# A nanobody meets an FAD-binding domain

The target is an oxidoreductase FAD-binding domain protein. The site spans several beta strands and the loops and helices around them, a surface that mixes aromatic, aliphatic and charged side chains.

Target sequence: MADGTARNGTPFRPAAEAPNMDIEGTPVTVESSRDVGAETIALELETPEGFDALPGQFVLLRAVPWDVDESAEIDDDDVVMRHYTLSSPGVDETFEITVGIDPDGDLSPWLADLEGGETVHVEGPFGTITYEGDRDVVAVAGGPGVGPAVAIAEAAHEAGHDATVIYQDDAPAHEDRLEALEDAGADVAVLEDDDEAGLVDAIDSHVDDGQLYAFGFETFVTTVADAIDDAGGDADEALIENFG

Starting nanobody: QVQLVESGGGSVQAGGSLRLSCAASGRTFIIAYMAWFRQAPGKERENVAVINWYDGSTYYAESVKGRFTISRDNAKNTVYLQMNSLKPEDTAVYYCAAYDAGGFDGDPGPPRVYWGQGTQVTVSS

This is the structural model for those sequences.
């Protein structure tokens, strides 16, 4: 359909009609959806056959916009793709992703409306940042980075290791899981977005307590890397996923 | 904007080989896939090969399996198409495509498919 997606003034060639690359991914059922924070949901997804993901890895989720005609050949430019990190400590019959909701976003408003029984398409797992249950951890999270941080901390606790979670977010998510980790003996700090001094102090206090992980958007992870170095750690040894 | 520049096209006799290159440049972006497409005169554009940028896994159209190889150099943001045992029916304009998957975990950046200008491959009998 040449008419519905015109972008005036862009250097854009007509896309090939939905390319037959068979890269749609694996259809999986949404088993459940729940609110986990004021601006955040968690989706439990059916685990695909052969899906052996570790905490820290991610999936590529893809969808076609709602208003694309089902009888029309799908244009590659209509396919929306997004990365979502695992937010469960492992995979079983299901795995979890955590989705920050942006009302102006492409995909997250649609994901927020999903109910159990609906289907999404995923590919993965991907990513080289992993936790294998083998050491104490210090997980530092900003915004939606809380998903993989809690997952790694839970996996560490289940494996008999110490966990620390340092989490900065004005609209915290997964507070029930953070409380459970703290009750189980983990160190947990939840900080407001503007509390950089608190973030730096928490990192300084825990920099030597385990393998450092950091998840968040670019400004956040840059601040965390600097704080690790300033605390006498080595930011090059931290496992950092920059969300952009 | 991301810019894709193809090179390596040309004329070759049937049974010959060519290697196409496509270098991606521009702002930092998260590539999920890179692909080669081709369009012969009077035909629709068709996918030839795809490479997953995360793990290097590949997919090929049946018509080129065993003759074409897609590969990558992540350090150069470059994808290659090695075309062996070329046939006259491989004559086409070959296009590079890059699939930008946007951001992580609620990053609203719109995904994009970027296309190169194309490079001509001509295989004479």
């Amino acid at each position: 359909m040449a008419d519905g997606t015109a972008r005036n003034g862009t250097p854009f060639r007509p896309a090939a009609e939905a390319p037959n690359m068979d890269i749609e991914g694996t259809p999986v059922t949404v088993e459940s959806s729940r609110d986990v924070g004021a601006e955040t949901i968690a989706l439990e997804l059916e685990t695909p056959e052969g899906f052996d993901a570790l905490p820290g890895q991610f999936v590529l989720l893809r969808a076609v916009p709602w208003d694309v005609d089902e009888s029309a050949e799908i244009d590659d430019d209509d396919v929306v793709m997004r990365h979502y990190t695992l937010s469960s400590p492992g995979v079983d019959e299901t795995f979890e992703i955590t989705v920050g909701i942006d009302p102006d976003g492409d995909l997250s408003p649609w994901l927020a409306d999903l109910e159990g029984g609906e289907t999404v398409h995923v590919e993965g797992p991907f990513g080289t940042i992993t936790y294998e249950g083998d050491r104490d951890v210090v997980a530092v999270a900003g915004g939606p980075g809380v998903g993989p941080a809690v997952a790694i901390a839970e996996a560490a606790h289940e494996a008999g290791h110490d966990a620390t979670v340092i989490y900065q977010d004005d609209a915290p998510a997964h507070e029930d899981r953070l409380e459970a980790l703290e009750d189980a003996g983990a160190d947990v700090a939840v900080l407001e977005d503007d509390d950089e001094a608190g973030l730096v102090d928490a990192i300084d206090s825990h920099v030597d307590d385990g393998q450092l992980y950091a998840f968040g958007f670019e400004t956040f992870v840059t601040t965390v890397a600097d704080a690790i170095d300033d605390a006498g750690g080595d930011a090059d040894e931290a496992l950092i996923e920059n969300f952009g | 904007q991301v810019q894709l520049v193809e090179s390596g096209g040309g004329s070759v006799q049937a049974g010959g080989s060519l290697r196409l290159s496509c270098a991606a440049s521009g702002r930092t972006f998260i590539i999920a896939y890179m692909a080669w497409f081709r369009q012969a005169p009077g035909k629709e554009r068709e996918n030839v090969a795809v490479i997953n940028w995360y793990d290097g896994s590949t997919y090929y159209a049946e018509s080129v399996k065993g003759r074409f190889t897609i590969s990558r150099d992540n350090a150069k943001n470059t994808v290659y198409l090695q075309m062996n045992s070329l046939k006259p029916e491989d004559t086409a304009v070959y296009y590079c495509a890059a699939y930008d998957a946007g951001g992580f975990d609620g990053d609203p950046g719109p995904p994009r498919v970027y296309w190169g200008q194309g490079t001509q491959v001509t295989v004479s009998s």

All structures and binding outcomes here come from computation, not measurement. Each mutant is built on, and compared with, the best design so far, called the baseline. Numbering runs sequentially along each chain, not by an antibody scheme, and residues belong to the binder unless marked as the target's.

## CDR1 and the middle of CDR3

Which way does affinity shift with valine in place of Ile30 and serine in place of Asp107?

Result: Neither way; predicted affinity is about the same, and the baseline stays. Valine rests against target His83 as isoleucine does, and position 107 only grazes target Arg82 with either side chain.

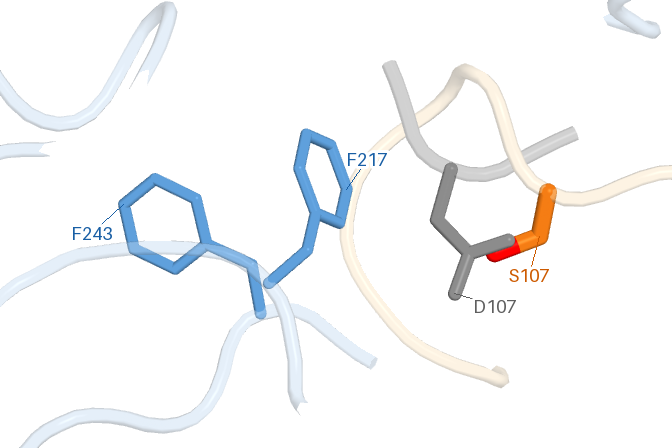
Serine (orange) in place of Asp107 (gray), with target Phe217 and Phe243 (blue). Dashes in these pictures mark polar contacts in a single prediction; a bond that most other predictions lack is treated as absent in the text.

Do asparagine in place of Asp105 and arginine in place of Pro108 weaken or strengthen binding?

Result: They strengthen predicted binding, and both enter the baseline. Asn105 keeps aspartate's hydrogen bonds to target His83 and Thr85, while Arg108, like proline, hardly reaches the target. A less negative loop may suit this acidic protein, though neither edit is tested alone.

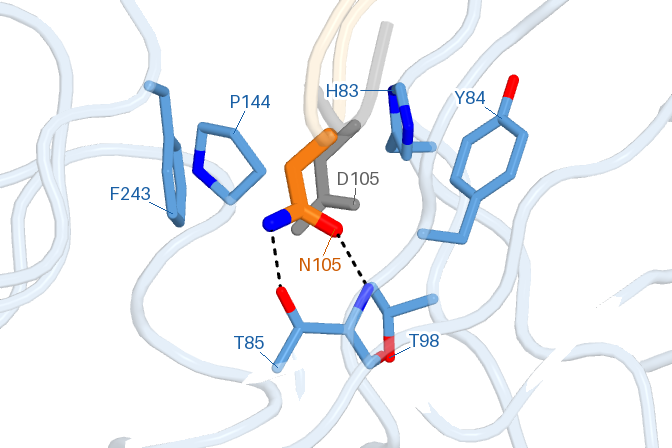
Asparagine in place of Asp105, with target His83, Tyr84, Thr85 and Phe243.

What is the expected effect of glycine in place of Ile30 and serine in place of Gly106?

Result: Binding is expected to improve, and both edits carry forward. Position 30 has little contact to lose by now. Where glycine only brushes the surface, Ser106 lies against target Phe217 and makes a backbone hydrogen bond to target Arg82. Phe29 also settles onto target Phe243 and Gly244, so either loop may contribute.

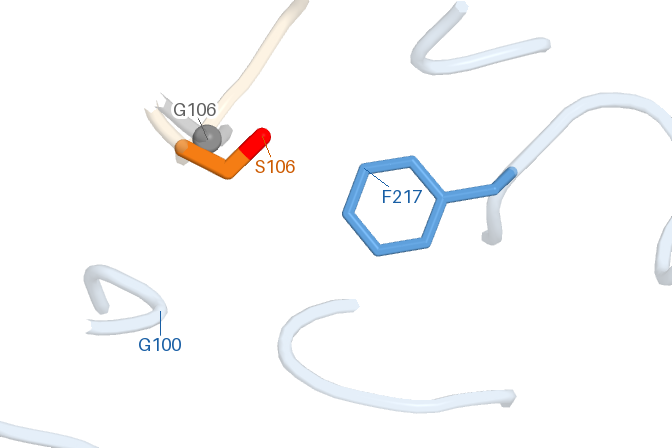
Serine in place of Gly106, with target Gly100 and Phe217.

## Around the target's His83 and C-terminus

Do leucine in place of Phe29 and glutamine in place of Phe104 reduce affinity?

Result: Yes, predicted affinity falls. Leu29 trades target Phe243 for target Asn242. Gln104 keeps the ring's partners and adds a hydrogen bond to target Glu241, which may not repay the loss of aromatic packing.

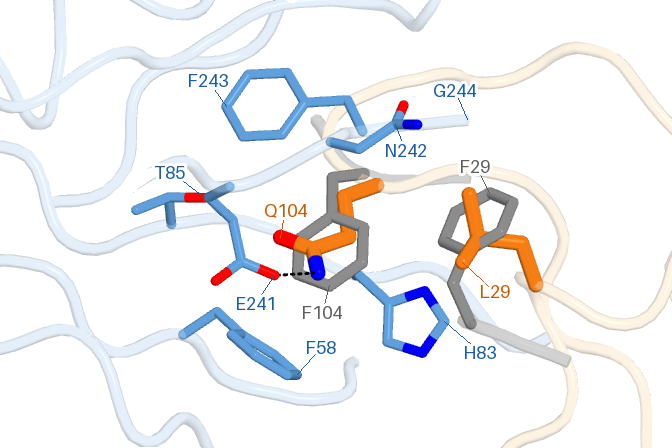
Glutamine in place of Phe104 and leucine in place of Phe29, with target Phe58, Glu241 and Phe243.

Does a mutant with serine in place of Gly30 and valine in place of Ala32 outperform the baseline?

Result: No, it is predicted to underperform. Position 30 still skims target His83, while Val32 extends alanine's contact with target Leu60 to target Met81 and His83. Gly102 and Asn105 lose backbone hydrogen bonds, suggesting that extra bulk nudges CDR3 aside.

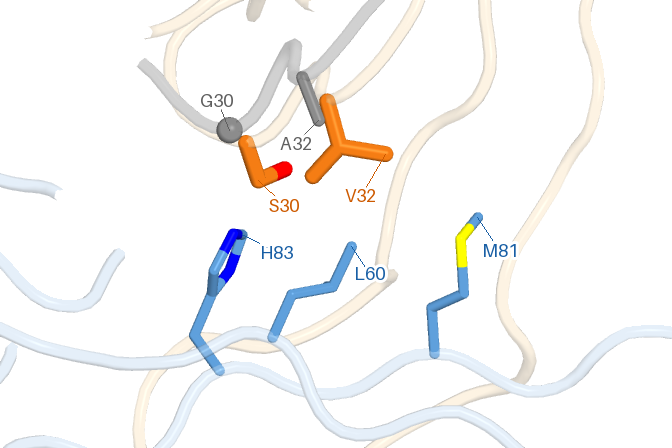
Valine in place of Ala32 and serine in place of Gly30, with target Leu60, Met81 and His83.

Do methionine in place of Phe29 and lysine in place of Gly102 loosen or tighten the grip?

Result: The modelled grip loosens greatly. Met29 meets target Asn242 instead of target Phe243 and Gly244. Lys102 loses glycine's backbone hydrogen bond to target His83 and finds no lasting partner, perhaps because this turn needs glycine's flexibility.

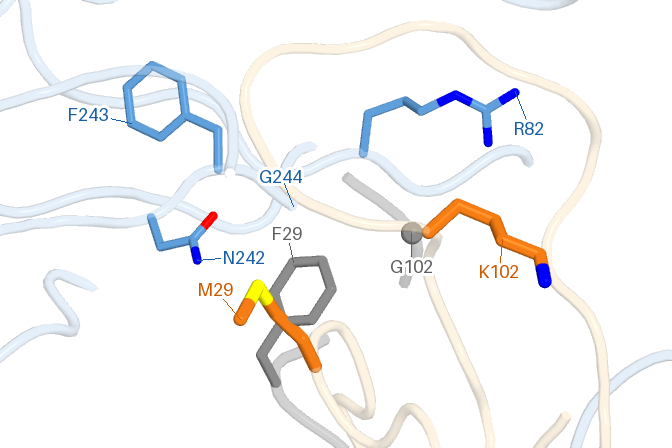
Methionine in place of Phe29 and lysine in place of Gly102, with target Arg82, Asn242 and Phe243.

In which direction do valine in place of Phe29 and aspartate in place of Gly30 move affinity?

Result: Neither; computed affinity is roughly unchanged, so the baseline stands. Val29 gives up most of the ring's packing, and position 30 remains peripheral. Arg27 leaves target Glu218 for target Phe243 and Gly244, possibly compensating for the ring.

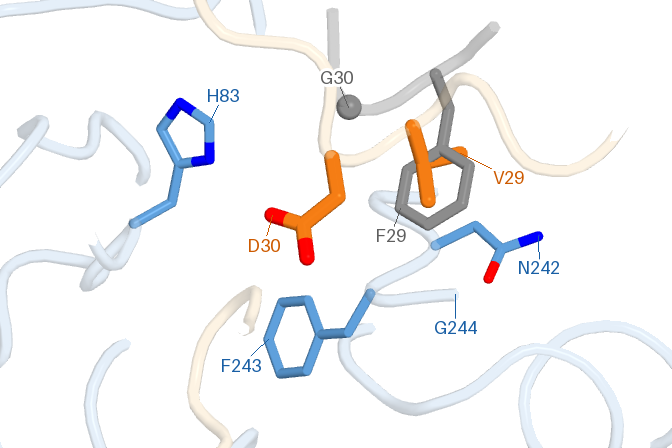
Valine in place of Phe29 and aspartate in place of Gly30, with target His83, Phe243 and Gly244.

Is binding weaker or stronger with tyrosine in place of Phe29 and proline in place of Gly102?

Result: Predicted binding is far weaker. Tyr29 preserves the ring's contacts and adds a hydrogen bond to the backbone of target Asn242. Pro102 loses the bond to target His83, and the Ser106 and Asp107 backbones release target Arg82. Rigid proline distorting CDR3 is a plausible cause.

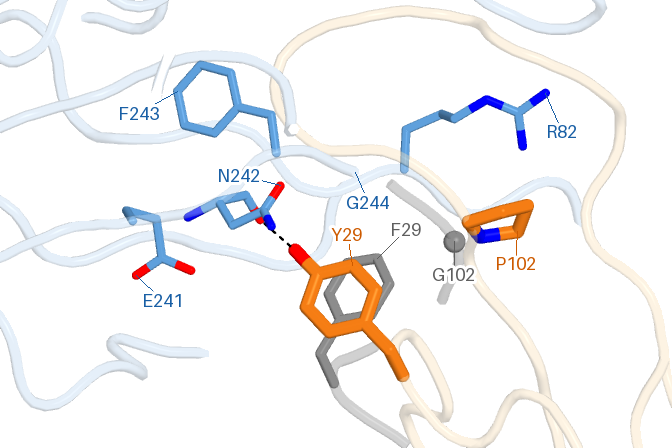
Tyrosine in place of Phe29 and proline in place of Gly102, with target Arg82, Asn242 and Phe243.

## The target's Glu123 and aromatic patches

Does affinity drop with isoleucine in place of both Tyr33 and Phe104?

Result: Yes, predicted affinity drops sharply. Both isoleucines keep the rings' packing partners, but Ile33 cannot make tyrosine's hydrogen bond to target Glu123. The binder shifts, and Asp55 ends up near that same glutamate, where the negative charges probably repel.

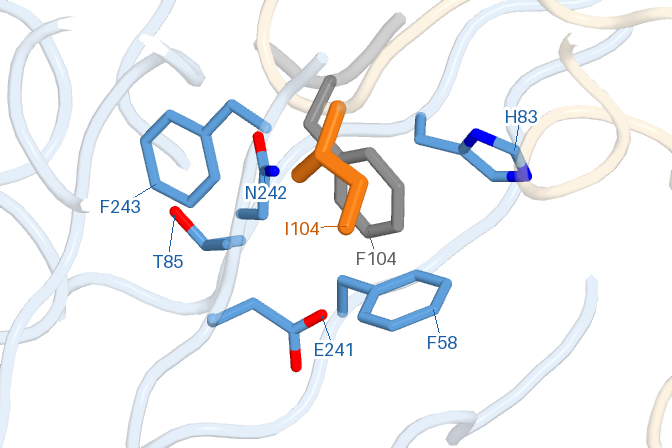
Isoleucine in place of Phe104, with target Phe58, His83, Glu241 and Phe243.

Do serine in place of Gly30 and arginine in place of Ser57 beat the baseline?

Result: No, the designs are predicted to perform alike, and neither edit is kept. Position 30 stays marginal. Arg57 forms a salt bridge with target Glu123 where serine has no stable contact, but Tyr54 leaves target Leu60 and Gly103 loses its bond to target His83. The changes may cancel.

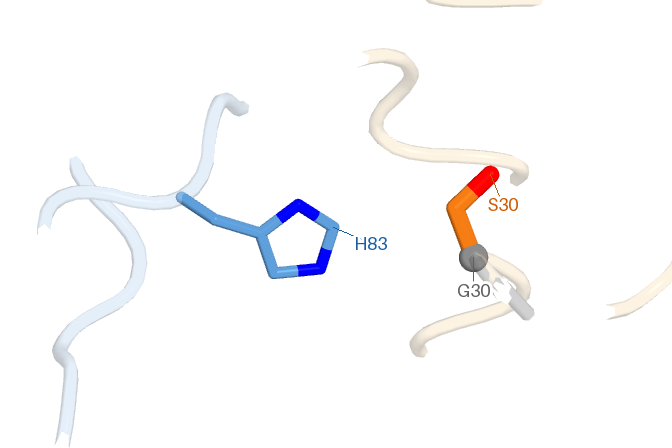
Serine in place of Gly30, with target His83.

What happens to the grip with arginine in place of Ser57 and glycine in place of Ser106?

Result: The modelled grip weakens. The new salt bridge appears again, but Gly106 loses serine's packing against target Phe217 and its backbone bond to target Arg82. Since the previous mutant tolerates Arg57, losing Ser106 is the likelier cause.

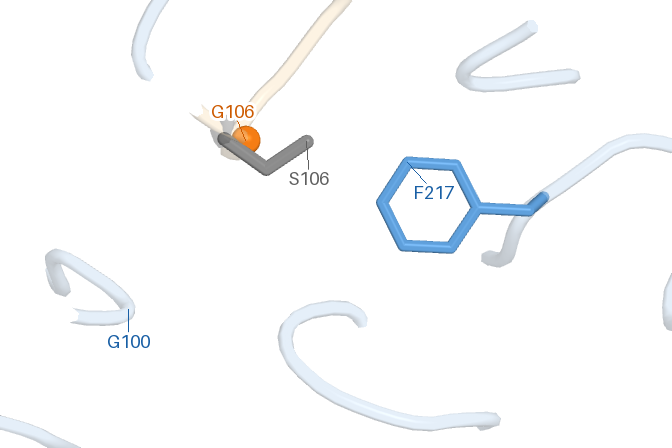
Glycine in place of Ser106, with target Gly100 and Phe217.

## Along the CDR3 backbone

What should we expect from leucine in place of Gly30 and proline in place of Arg108?

Result: Binding is expected to diminish greatly. Leu30, like glycine, only grazes target His83. In this baseline Arg108 leans on target Phe217 and bonds through its backbone to target Arg82. Proline does neither, and the binder shifts, perhaps because CDR3 can no longer hold its shape.

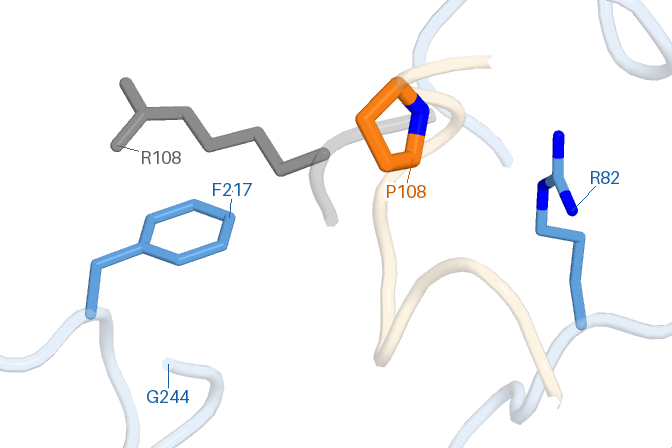
Proline in place of Arg108, with target Arg82, Phe217 and Gly244.

Which way do valine in place of Ala32 and proline in place of Phe104 push affinity?

Result: Steeply downward, by prediction. Val32 again reaches target Met81 and His83. Proline, with no aromatic ring or backbone NH, loses phenylalanine's packing against target His83 and its backbone pairing with target Phe243. The fall exceeds that of the earlier Val32 mutant, which points toward Pro104.

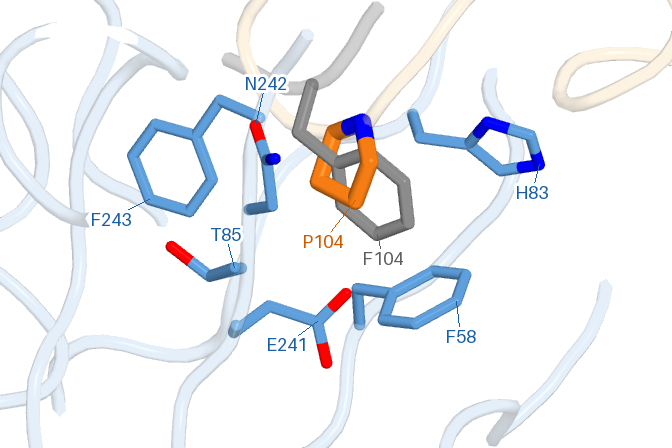
Proline in place of Phe104, with target Phe58, His83, Glu241 and Phe243.

Do methionine in place of Arg27 and proline in place of Asp107 strengthen or weaken binding?

Result: They weaken predicted binding severely. Met27 loses the salt bridge to target Glu218. Asp107, peripheral in the starting design, has a salt bridge to target Arg82 in this baseline and hydrogen bonds to the backbone of target Asp106, Leu107 and Ser108. Proline trades that network for contact with target Asp102. Either loss could matter.

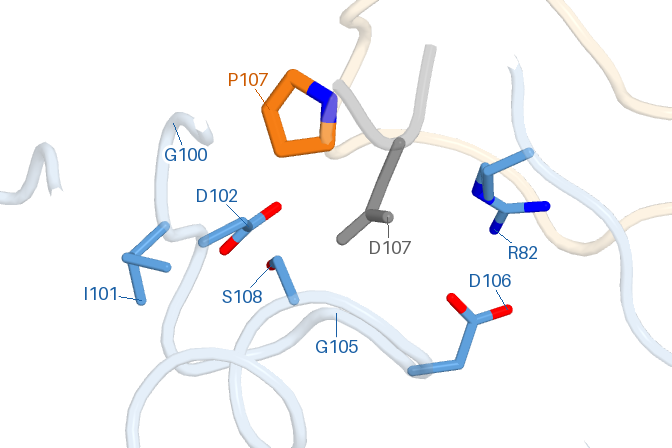
Proline in place of Asp107, with target Arg82, Asp102, Asp106 and Ser108.

Do asparagine in place of Tyr54 and lysine in place of Asn105 reduce affinity?

Result: Yes, predicted affinity falls a long way. The mutant cannot be placed reliably on the target, so its contacts offer no explanation. In the baseline, Tyr54 covers target Phe58, Leu60, His83 and Phe126, while Asn105 bonds to target Thr85. Asparagine may be too small for the first role and lysine too long for the second.

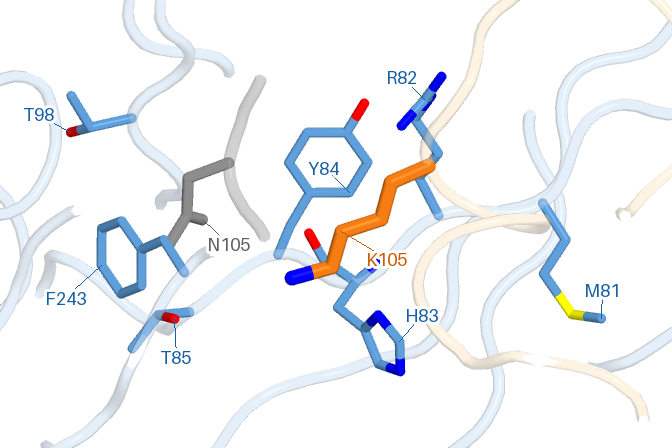
Lysine in place of Asn105, overlaid on the baseline's pose, with target His83, Tyr84, Thr85 and Phe243.

## The interface as a whole

The best design carries Gly30, Asn105, Ser106 and Arg108. It is predicted to bind far better than the start, with a confidently modelled interface.

Final nanobody: QVQLVESGGGSVQAGGSLRLSCAASGRTFGIAYMAWFRQAPGKERENVAVINWYDGSTYYAESVKGRFTISRDNAKNTVYLQMNSLKPEDTAVYYCAAYDAGGFNSDRGPPRVYWGQGTQVTVSS

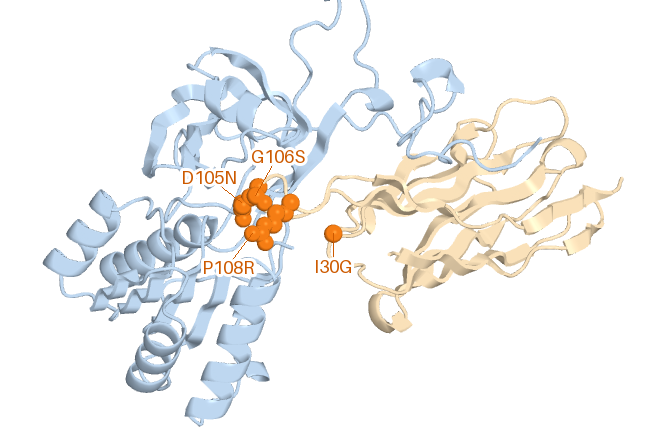
The final complex, with the target pale blue, the binder pale orange and side chains that differ from the start as orange spheres.

The predictions favor a CDR3 whose backbone bonds to target Arg82, His83 and Phe243. Because edits come in pairs, individual preferences are inferences: flexible glycine at 102, an aromatic ring at 104, a compact neutral amide at 105, serine at 106 and arginine at 108 beside target Phe217, and aspartate at 107 facing target Arg82.

Around that core, they favor small Ala32, tyrosines at 33 and 54 that both pack and hydrogen-bond, and positive Arg27 near target Glu218. Positions 29, 30 and 57 tolerate some substitutions. They argue against prolines at 102, 104, 107 and 108, long side chains at 102 and 105, and added contacts that come at the cost of CDR3's backbone hydrogen bonds.